Designing a minibinder against molybdopterin-guanine dinucleotide biosynthesis protein B

Target, from Thermosyntropha: MKPVVSFVGWHNAGKTTLLTRVARVLQEKGIEVAVIKHAHHGIDIDTANDSGNIFASGVPLVVAACADTEIVYRRYSTPRSLNQIVAEVAPYADLVITEGYKKAGYPSIEVMRQDISCEYLDVPYLIARVADFQADDKGGKIKVFSFEQVEDLALYLMEYFKL

Starting binder: MSDKDLTVQQNLKRHSDHLERFRAEAKASGNPKLIAVFRQLLKRYQEILDASELPPGEGKEYSAEELWQILQKYIAAFKAAQ

The two are predicted to dock like this:
Amino acid sequence: MKPVVSFVGWHNAGKTTLLTRVARVLQEKGIEVAVIKHAHHGIDIDTANDSGNIFASGVPLVVAACADTEIVYRRYSTPRSLNQIVAEVAPYADLVITEGYKKAGYPSIEVMRQDISCEYLDVPYLIARVADFQADDKGGKIKVFSFEQVEDLALYLMEYFKL
Amino acid sequence: MSDKDLTVQQNLKRHSDHLERFRAEAKASGNPKLIAVFRQLLKRYQEILDASELPPGEGKEYSAEELWQILQKYIAAFKAAQ
């Protein structure tokens, strides 16, 4: 089973920015990363783009390909579970990162900002926190990082998952 | 265009936009009552987001109308606390 880690936290706590920076560090260290994001606000399809326009017209599978890059637009009649999406991307990655999905039970990093909320979410499988205040470390059972400690967090994930 | 004419996803975006403004106003005010109201509204919104991440049938599914009505309650509650 490929390692999976979830970045969770209150809305607008900075999950996307942080996970992007961590993914970049991991890739620089030779760790291939796949990212799954729950798009609560929907997915904007750019219809000024030819491929997006074709997809928006109702075509359920569009592939835009060039020499080294591929974009896949896909519409399903039945929603796919997170586990199905993880299984699909896992062959292409050393680590799968999800944004959100805190109830899925994957090892999770709770991302917190003081001016959003200092209240801890109910996170079933907490392995670390990233915060801009003195967040609880569960008696030393988890690590707490600042938002500036991106490389430290990436190294922690490599150690945790033996990457 | 009225918020109630928007889709579910568009309504969730409107919730997010209003909560961001409420966050900024509460922070600038330094008013503990306003900060507490903002956090209550954020908690309600987070419950909606958490439900949307669950498989179909496992969490409450909100209609666009329900989300619009919840947003009106957010706006009223925050205004009343000012």
């Amino acid at each position: 089973m490929k390692p999976v880690v979830s970045f969770v936290g209150w809305h607008n706590a900075g999950k996307t920015t942080l996970l992007t920076r961590v993914a970049r560090v991991l890739q620089e260290k030779g760790i291939e990363v796949a990212v799954i994001k729950h798009a609560h606000h929907g997915i904007d399809i750019d219809t000024a783009n030819d491929s997006g326009n074709i997809f928006a017209s109702g075509v359920p599978l569009v592939v835009a390909a060039c020499a080294d890059t591929e974009i896949v637009y896909r519409r399903y009649s039945t929603p796919r579970s997170l586990n199905q999406i993880v299984a699909e991307v896992a062959p292409y990655a050393d680590l799968v990162i999800t944004e959100g999905y805190k109830k899925a039970g994957y090892p999770s990093i709770e991302v917190m900002r003081q001016d959003i909320s200092c209240e801890y979410l109910d996170v079933p499988y907490l392995i670390a926190r990233v915060a801009d205040f003195q967040a609880d470390d569960k008696g030393g059972k988890i690590k707490v990082f600042s938002f500036e400690q991106v490389e430290d967090l990436a190294l922690y994930l490599m150690e945790y998952f033996k990457l | 265009m009225s918020d109630k004419d928007l889709t579910v996803q568009q309504n969730l975006k409107r919730h997010s936009d209003h909560l961001e403004r409420f966050r900024a106003e509460a922070k600038a005010s330094g008013n503990p009552k306003l900060i507490a109201v903002f956090r209550q509204l954020l908690k309600r919104y987070q419950e909606i987001l958490d439900a949307s991440e669950l498989p179909p049938g496992e969490g409450k599914e909100y209609s666009a109308e329900e989300l619009w009505q919840i947003l009106q309650k957010y706006i009223a509650a925050f205004k009343a606390a000012q």

The site is a cluster of target loops: Gly9 to Asn12, His38 to Asp44, Gly100 to Lys103, and Gln114 to Leu121. The binder meets it mainly with its first two helices. All structures and outcomes here are computed rather than measured, and real binding may differ. Each trial makes replacements in the incumbent, the best binder so far, and is compared with it.

1. Q: Binder Arg23 pairs with target Asp115 and touches Ile116; Ser52's backbone hydrogen-bonds to target His38. What do arginine 23 to glutamine and serine 52 to glutamate do to binding?

A: Predicted binding strengthens, making this the incumbent. Gln23 keeps target Ile116 and hydrogen-bonds to Asp115's backbone. Glu52 hydrogen-bonds to target His38 and His40, whose rings plausibly suit a carboxylate.

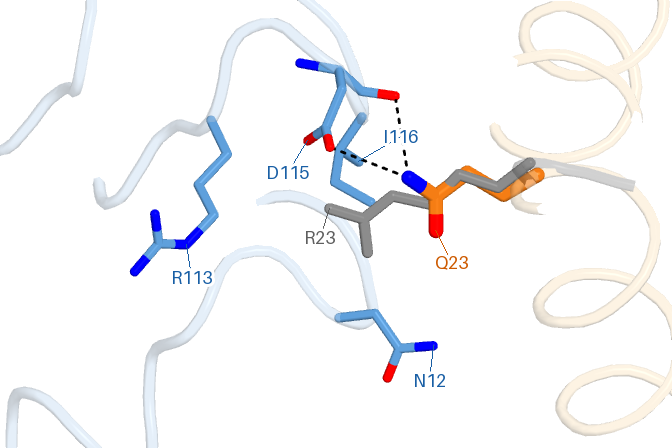
Arginine 23 to glutamine near target Asp115 and Ile116, with the old side chain gray, the new orange and target residues blue. These views use one predicted model apiece and draw its polar contacts as dashes; some don't hold up in repeat predictions, and the text doesn't count them.

2. Q: Binder Leu12 touches target His40, Ser16 His11, and Glu52 His38 and His40; Glu53 reaches those two histidines plus Gly100 and Tyr101. Do leucine 12 to alanine, serine 16 to glutamate, glutamate 52 to arginine and glutamate 53 to aspartate reduce affinity?

A: Yes, predicted affinity falls sharply. Arg52 shifts toward target His41, and Asp53 loses Gly100 and Tyr101, perhaps because it is too short.

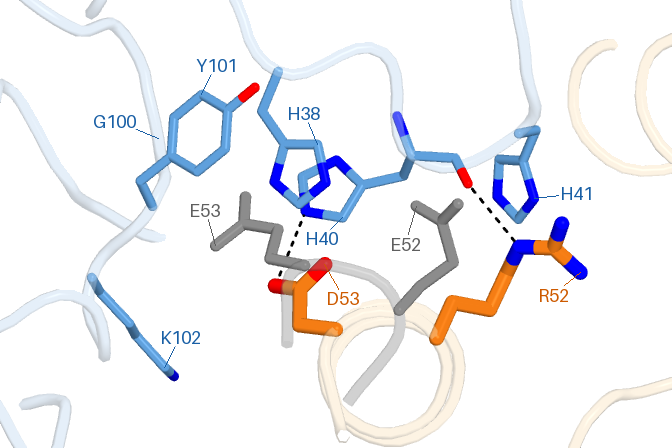
Glutamate 53 to aspartate and glutamate 52 to arginine near target His38, His40 and Tyr101.

3. Q: Binder Leu12, Ser16 and Leu49 cover target His11 and His40, while Glu53 reaches Tyr101. Can I make leucine 12 to valine, serine 16 to alanine, leucine 49 to histidine and glutamate 53 to proline without losing binding?

A: No, expect much weaker binding. No reliable arrangement of the complex emerges. Proline may disrupt the second helix, though its effect is not isolated.

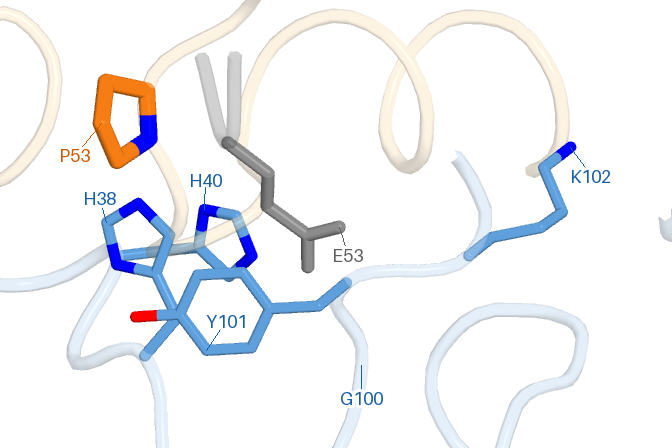
Glutamate 53 to proline, overlaid on the incumbent's pose near target His38, His40 and Tyr101.

4. Q: Binder Lys13 touches target His41, Phe38 Ile116, Glu53 the His38 and Tyr101 loops, and Pro56 Pro79. What follows from lysine 13 to leucine, phenylalanine 38 to arginine, glutamate 53 to serine and proline 56 to leucine?

A: Modelled binding becomes far weaker. The binder's placement is too uncertain for contacts to explain why.

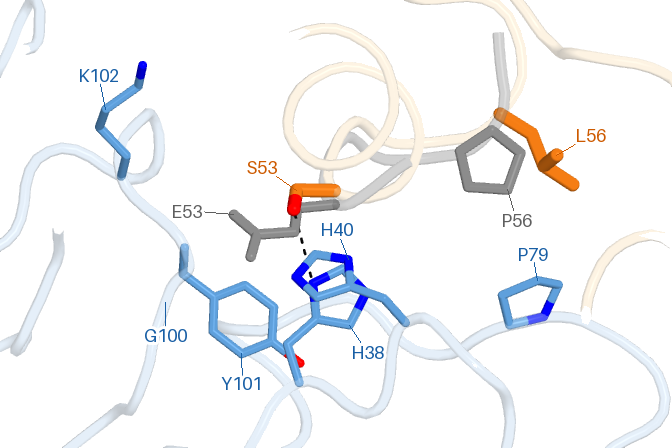
Glutamate 53 to serine and proline 56 to leucine near target His38, Pro79 and Tyr101.

5. Q: Binder Leu12, Leu49 and Glu52 all meet target His40, and Glu20 grazes Asn12. Do leucine 12 to isoleucine, glutamate 20 to glutamine, leucine 49 to tyrosine and glutamate 52 to arginine lower affinity?

A: Yes, computed affinity decreases. Tyr49 hydrogen-bonds to target His40 but leaves His11. Arg52's bonds to the histidines all involve backbone, possibly a poor substitute for the carboxylate's.

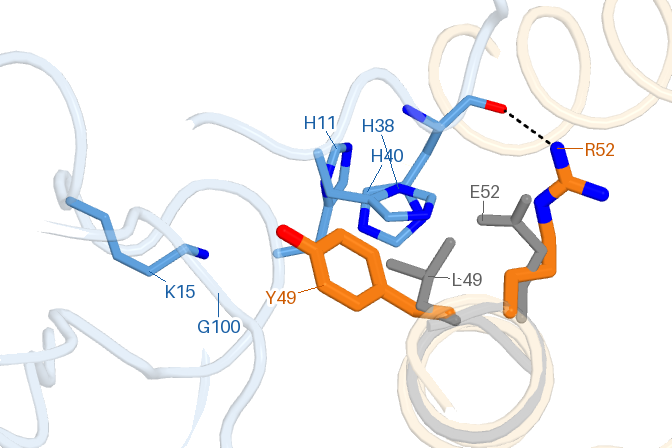
Leucine 49 to tyrosine and glutamate 52 to arginine near target His11, His38 and His40.

6. Q: Binder Gln9 lies against target His40, His41 and Gly42, and Leu12 against His40. Is binding safe with glutamine 9 to asparagine and leucine 12 to serine?

A: No, predicted binding drops steeply. Asn9 gains a hydrogen bond to target His41's backbone but leaves His40, which Ser12 only brushes. The smaller side chains probably cover this loop less well.

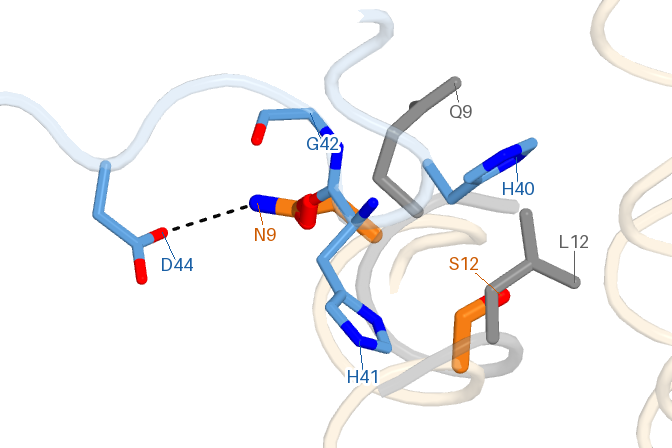
Glutamine 9 to asparagine and leucine 12 to serine near target His40, His41 and Gly42.

7. Q: Binder Ser16 hydrogen-bonds to target His11, Glu20 grazes Asn12, Lys27 pairs with Asp115, and Leu49 touches His11 and His40. How do serine 16 to histidine, glutamate 20 to aspartate, lysine 27 to isoleucine and leucine 49 to aspartate affect binding?

A: Predicted binding becomes stronger, and all four are kept. Asp20 hydrogen-bonds to target His11 and Asn12, and Asp49 to His38 and His40. His16 rests on target His41, and Ile27 on Asp115. The new hydrogen bonds may outweigh the lost salt bridge.

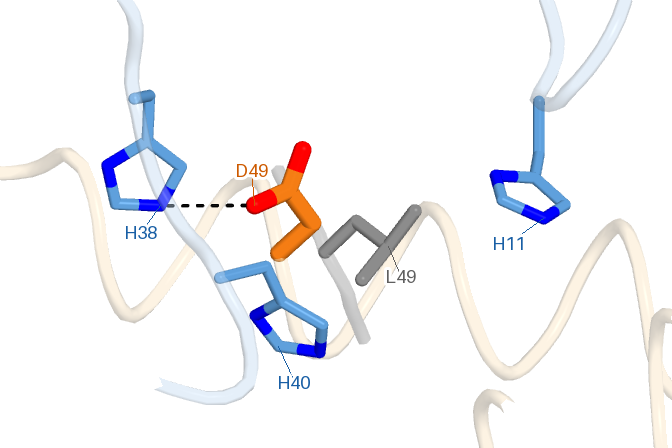
Leucine 49 to aspartate near target His11, His38 and His40.

8. Q: Binder Leu12 touches target His41, Leu42 Trp10 and His11, Gln46 Trp10 and Leu121, and Glu52 His40. Do leucine 12 to histidine, leucine 42 to isoleucine, glutamine 46 to methionine and glutamate 52 to leucine cost affinity?

A: Yes, expected affinity falls greatly. The first three keep their partners, but Leu52 has no lasting target contact, making the lost hydrogen bond to His40 a suspect.

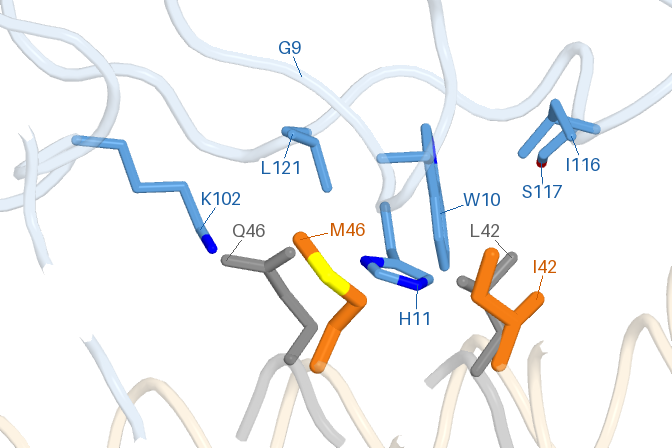
Glutamine 46 to methionine and leucine 42 to isoleucine near target Trp10, His11 and Leu121.

9. Q: Binder Leu12 and His16 touch target His41, Leu42 Trp10 and His11, and Glu52 His40. Can I keep binding with leucine 12 to isoleucine, histidine 16 to threonine, leucine 42 to phenylalanine and glutamate 52 to leucine?

A: No, modelled binding is much weaker. Thr16 moves to target His11, Phe42 trades Trp10 for Ile116, and Leu52 touches His40 without hydrogen-bonding to it. Any of these could contribute.

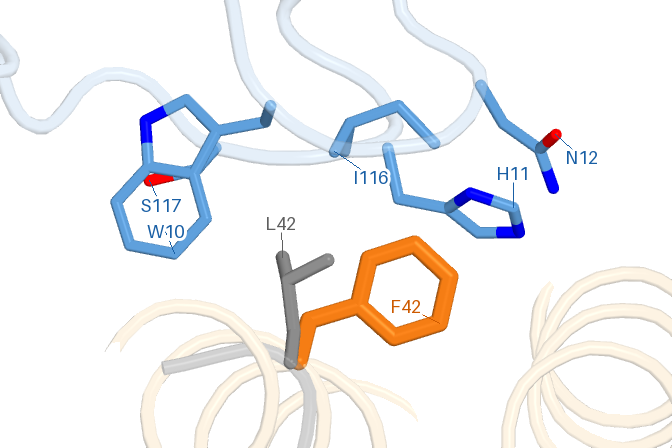
Leucine 42 to phenylalanine near target Trp10, His11 and Ile116.

10. Q: Binder Lys13 touches target His41 and pairs with Asp44; binder Asp3, Leu41 and Arg44 have no steady target partners. What comes of aspartate 3 to glutamate, lysine 13 to arginine, leucine 41 to phenylalanine and arginine 44 to glutamate?

A: Computed binding strengthens, giving a new incumbent. Arg13 keeps the same partners, the other three stay off the interface, and binder Arg39 regains a hydrogen bond to target Gln114's backbone. These small shifts leave the gain largely unexplained.

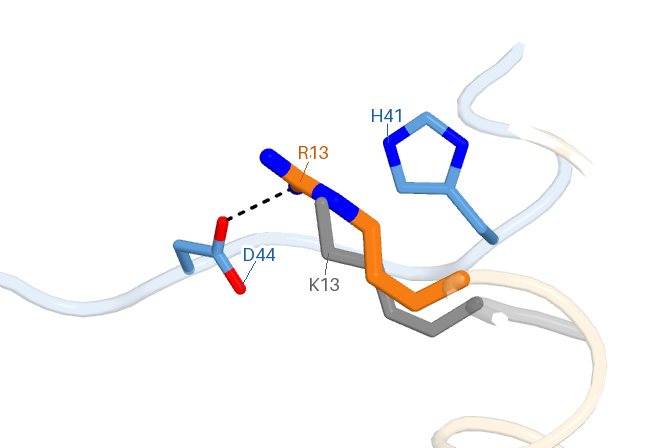
Lysine 13 to arginine near target His41 and Asp44.

11. Q: Binder Arg39 hydrogen-bonds to the backbone of target Gln114 and Ile116; Lys43 lies on Trp10 and pairs with Glu119. Do arginine 39 to phenylalanine and lysine 43 to glutamate reduce affinity?

A: Yes, predicted affinity plunges, and the binder has no dependable placement. Phenylalanine's side chain cannot donate those bonds, and Glu43 would likely repel target Glu119.

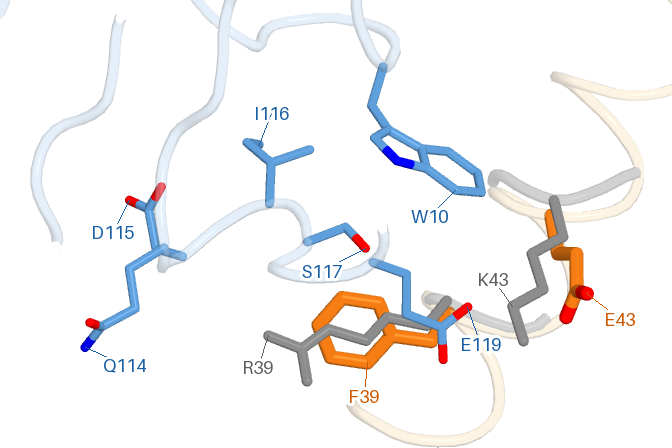
Arginine 39 to phenylalanine and lysine 43 to glutamate near target Trp10, Gln114 and Glu119.

12. Q: Binder Arg39 holds the target backbone at Gln114 and Ile116, and Glu52 hydrogen-bonds to His40. Can I make arginine 39 to lysine and glutamate 52 to lysine without losing binding?

A: No, binding is expected to drop. Both lysines merely skim the target. Positive charge alone seems insufficient at 39, where arginine's broad tip can donate several hydrogen bonds.

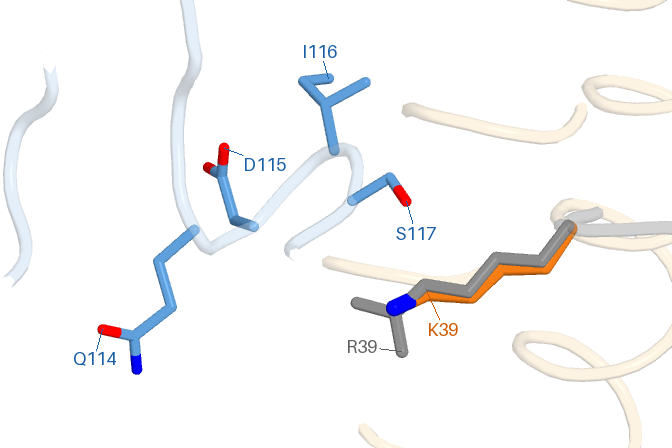
Arginine 39 to lysine near target Gln114, Ile116 and Ser117.

13. Q: Binder Phe38 and Arg39 meet target Ile116, Asp49 hydrogen-bonds to His38 and His40, and Glu53 to the Tyr101 and Lys102 backbone. What do phenylalanine 38 to leucine, arginine 39 to asparagine, aspartate 49 to alanine and glutamate 53 to leucine do?

A: Predicted binding weakens greatly. Leu38 loses contact and Asn39 nearly does. Ala49 and Leu53 still touch the target, but that apparently cannot replace the hydrogen bonds.

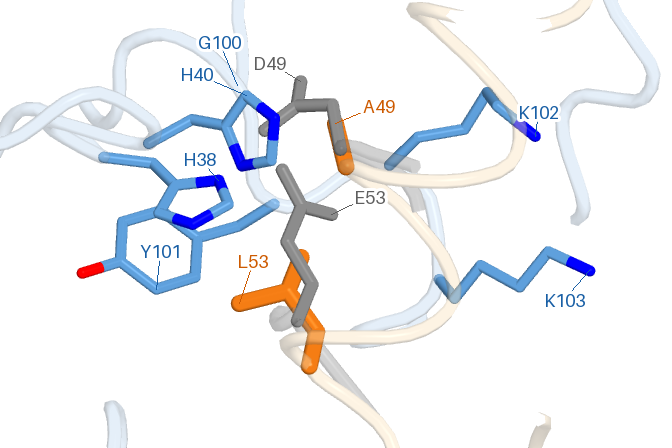
Glutamate 53 to leucine and aspartate 49 to alanine near target His38, His40 and Tyr101.

14. Q: Binder Leu42 touches target Trp10, His11 and Ile116; Lys43 pairs with Glu119, Asp50 with Lys102, and Glu52 bonds to His40. Do leucine 42 to methionine, lysine 43 to histidine, aspartate 50 to glycine and glutamate 52 to aspartate lower affinity?

A: Yes, modelled affinity falls a long way. Met42 loses target Ile116, His43 keeps Glu119 through a hydrogen bond rather than a salt bridge, and Asp52 switches to His38. Binder Asp49 takes over target Lys102, but Gly50 may loosen the helix.

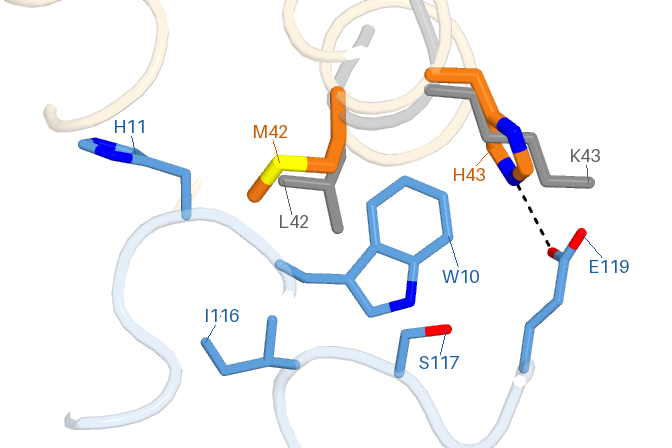
Leucine 42 to methionine and lysine 43 to histidine near target Trp10, Ile116 and Glu119.

15. Q: Binder His16 touches target His41, Asp20 and Gln23 hydrogen-bond to Asn12, and Leu42 spans Trp10, His11 and Ile116. Is binding safe with histidine 16 to serine, aspartate 20 to glutamate, glutamine 23 to arginine and leucine 42 to isoleucine?

A: No, predicted binding is far weaker. Glu20 loses its hydrogen bonds and Ile42 keeps only target His11. Arg23 pairs with target Asp115 but nears Arg113, which may repel it.

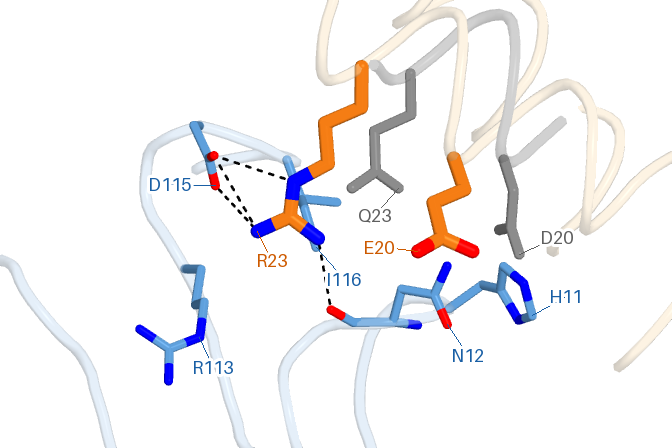
Glutamine 23 to arginine and aspartate 20 to glutamate near target Asn12, Arg113 and Asp115.

16. Q: Binder Gln9 hydrogen-bonds to target Gly42's backbone and His16 touches His41; binder Asn11 and Ala51 lack steady target contacts. How do glutamine 9 to serine, asparagine 11 to tyrosine, histidine 16 to aspartate and alanine 51 to proline affect binding?

A: Computed binding becomes much weaker, with no trustworthy arrangement to inspect. Proline may distort the second helix.

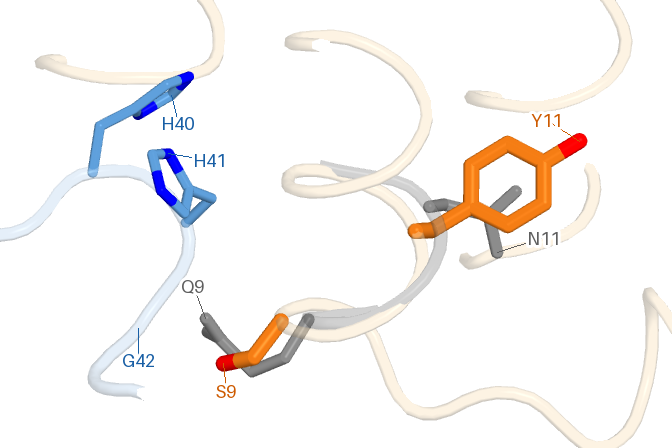
Glutamine 9 to serine and asparagine 11 to tyrosine, overlaid on the incumbent's pose near target His40, His41 and Gly42.

17. Q: Binder Gln9 bonds to target Gly42, Arg13 to Asp44, and Asp49 to His38 and His40; Leu42 spans Trp10, His11 and Ile116. Do glutamine 9 to serine, arginine 13 to lysine, leucine 42 to methionine and aspartate 49 to glutamate cost affinity?

A: Yes, predicted affinity decreases. Lys13 misses target Asp44, Met42 leaves His11, and Glu49 loses both hydrogen bonds, perhaps being too long.

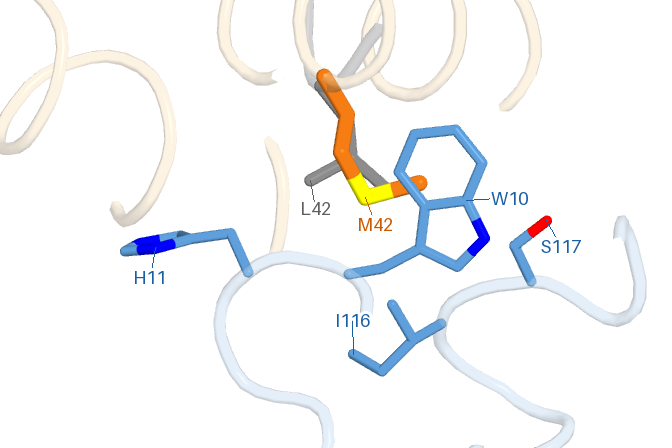
Leucine 42 to methionine near target Trp10, His11 and Ile116.

18. Q: Binder Leu12 and Arg13 touch target His41, Gln46 Trp10 and Leu121, and Glu53 His38, Tyr101 and Lys102. Can I keep binding with leucine 12 to isoleucine, arginine 13 to lysine, glutamine 46 to glutamate and glutamate 53 to aspartate?

A: No, expected binding drops. Glu46 gains a salt bridge to target Lys102, but Lys13 loses Asp44 and Asp53 loses the Tyr101 and Lys102 backbone, which probably outweighs it.

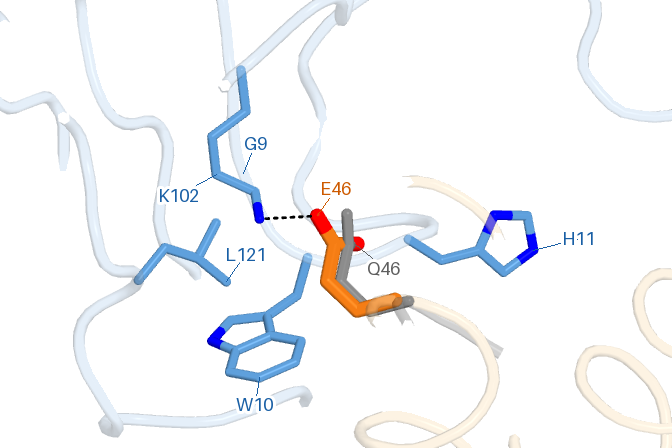
Glutamine 46 to glutamate near target Trp10, Lys102 and Leu121.

The best design carries the replacements from trials 1, 7 and 10. It is predicted to bind far better than the start, and its modelled interface is a confident one.

Final binder: MSEKDLTVQQNLRRHHDHLDRFQAEAIASGNPKLIAVFRQFLKEYQEIDDAEELPPGEGKEYSAEELWQILQKYIAAFKAAQ

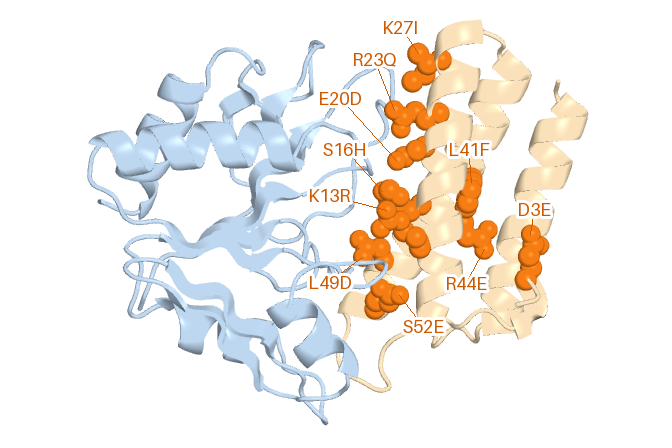
The final complex, with the target pale blue, the binder pale orange and side chains that differ from the start as orange spheres.

What does this target want? Replacements come in groups, so preferences at single positions are inferred. The predictions favor carboxylates of the right length on the binder: Asp20 for target His11 and Asn12, Asp49 and Glu52 for the His38 and His40 pair, and Glu53 for the Tyr101 and Lys102 backbone. They favor binder Arg39 against the Gln114 loop, Gln23 beside target Asn12, and salt bridges from binder Arg13, Lys43 and Asp50 to target Asp44, Glu119 and Lys102. Binder Leu42 suits the patch formed by target Trp10, His11 and Ile116, while binder Leu12 and His16 cover target His41.

The predictions weigh against basic or greasy residues at binder position 52, shorter or nonpolar ones at 53, smaller ones at 9 and 12, and proline or glycine near the end of the second helix. Even swaps that preserve charge, such as lysine for Arg39 or glutamate for Asp49, can forfeit the modelled hydrogen bonds.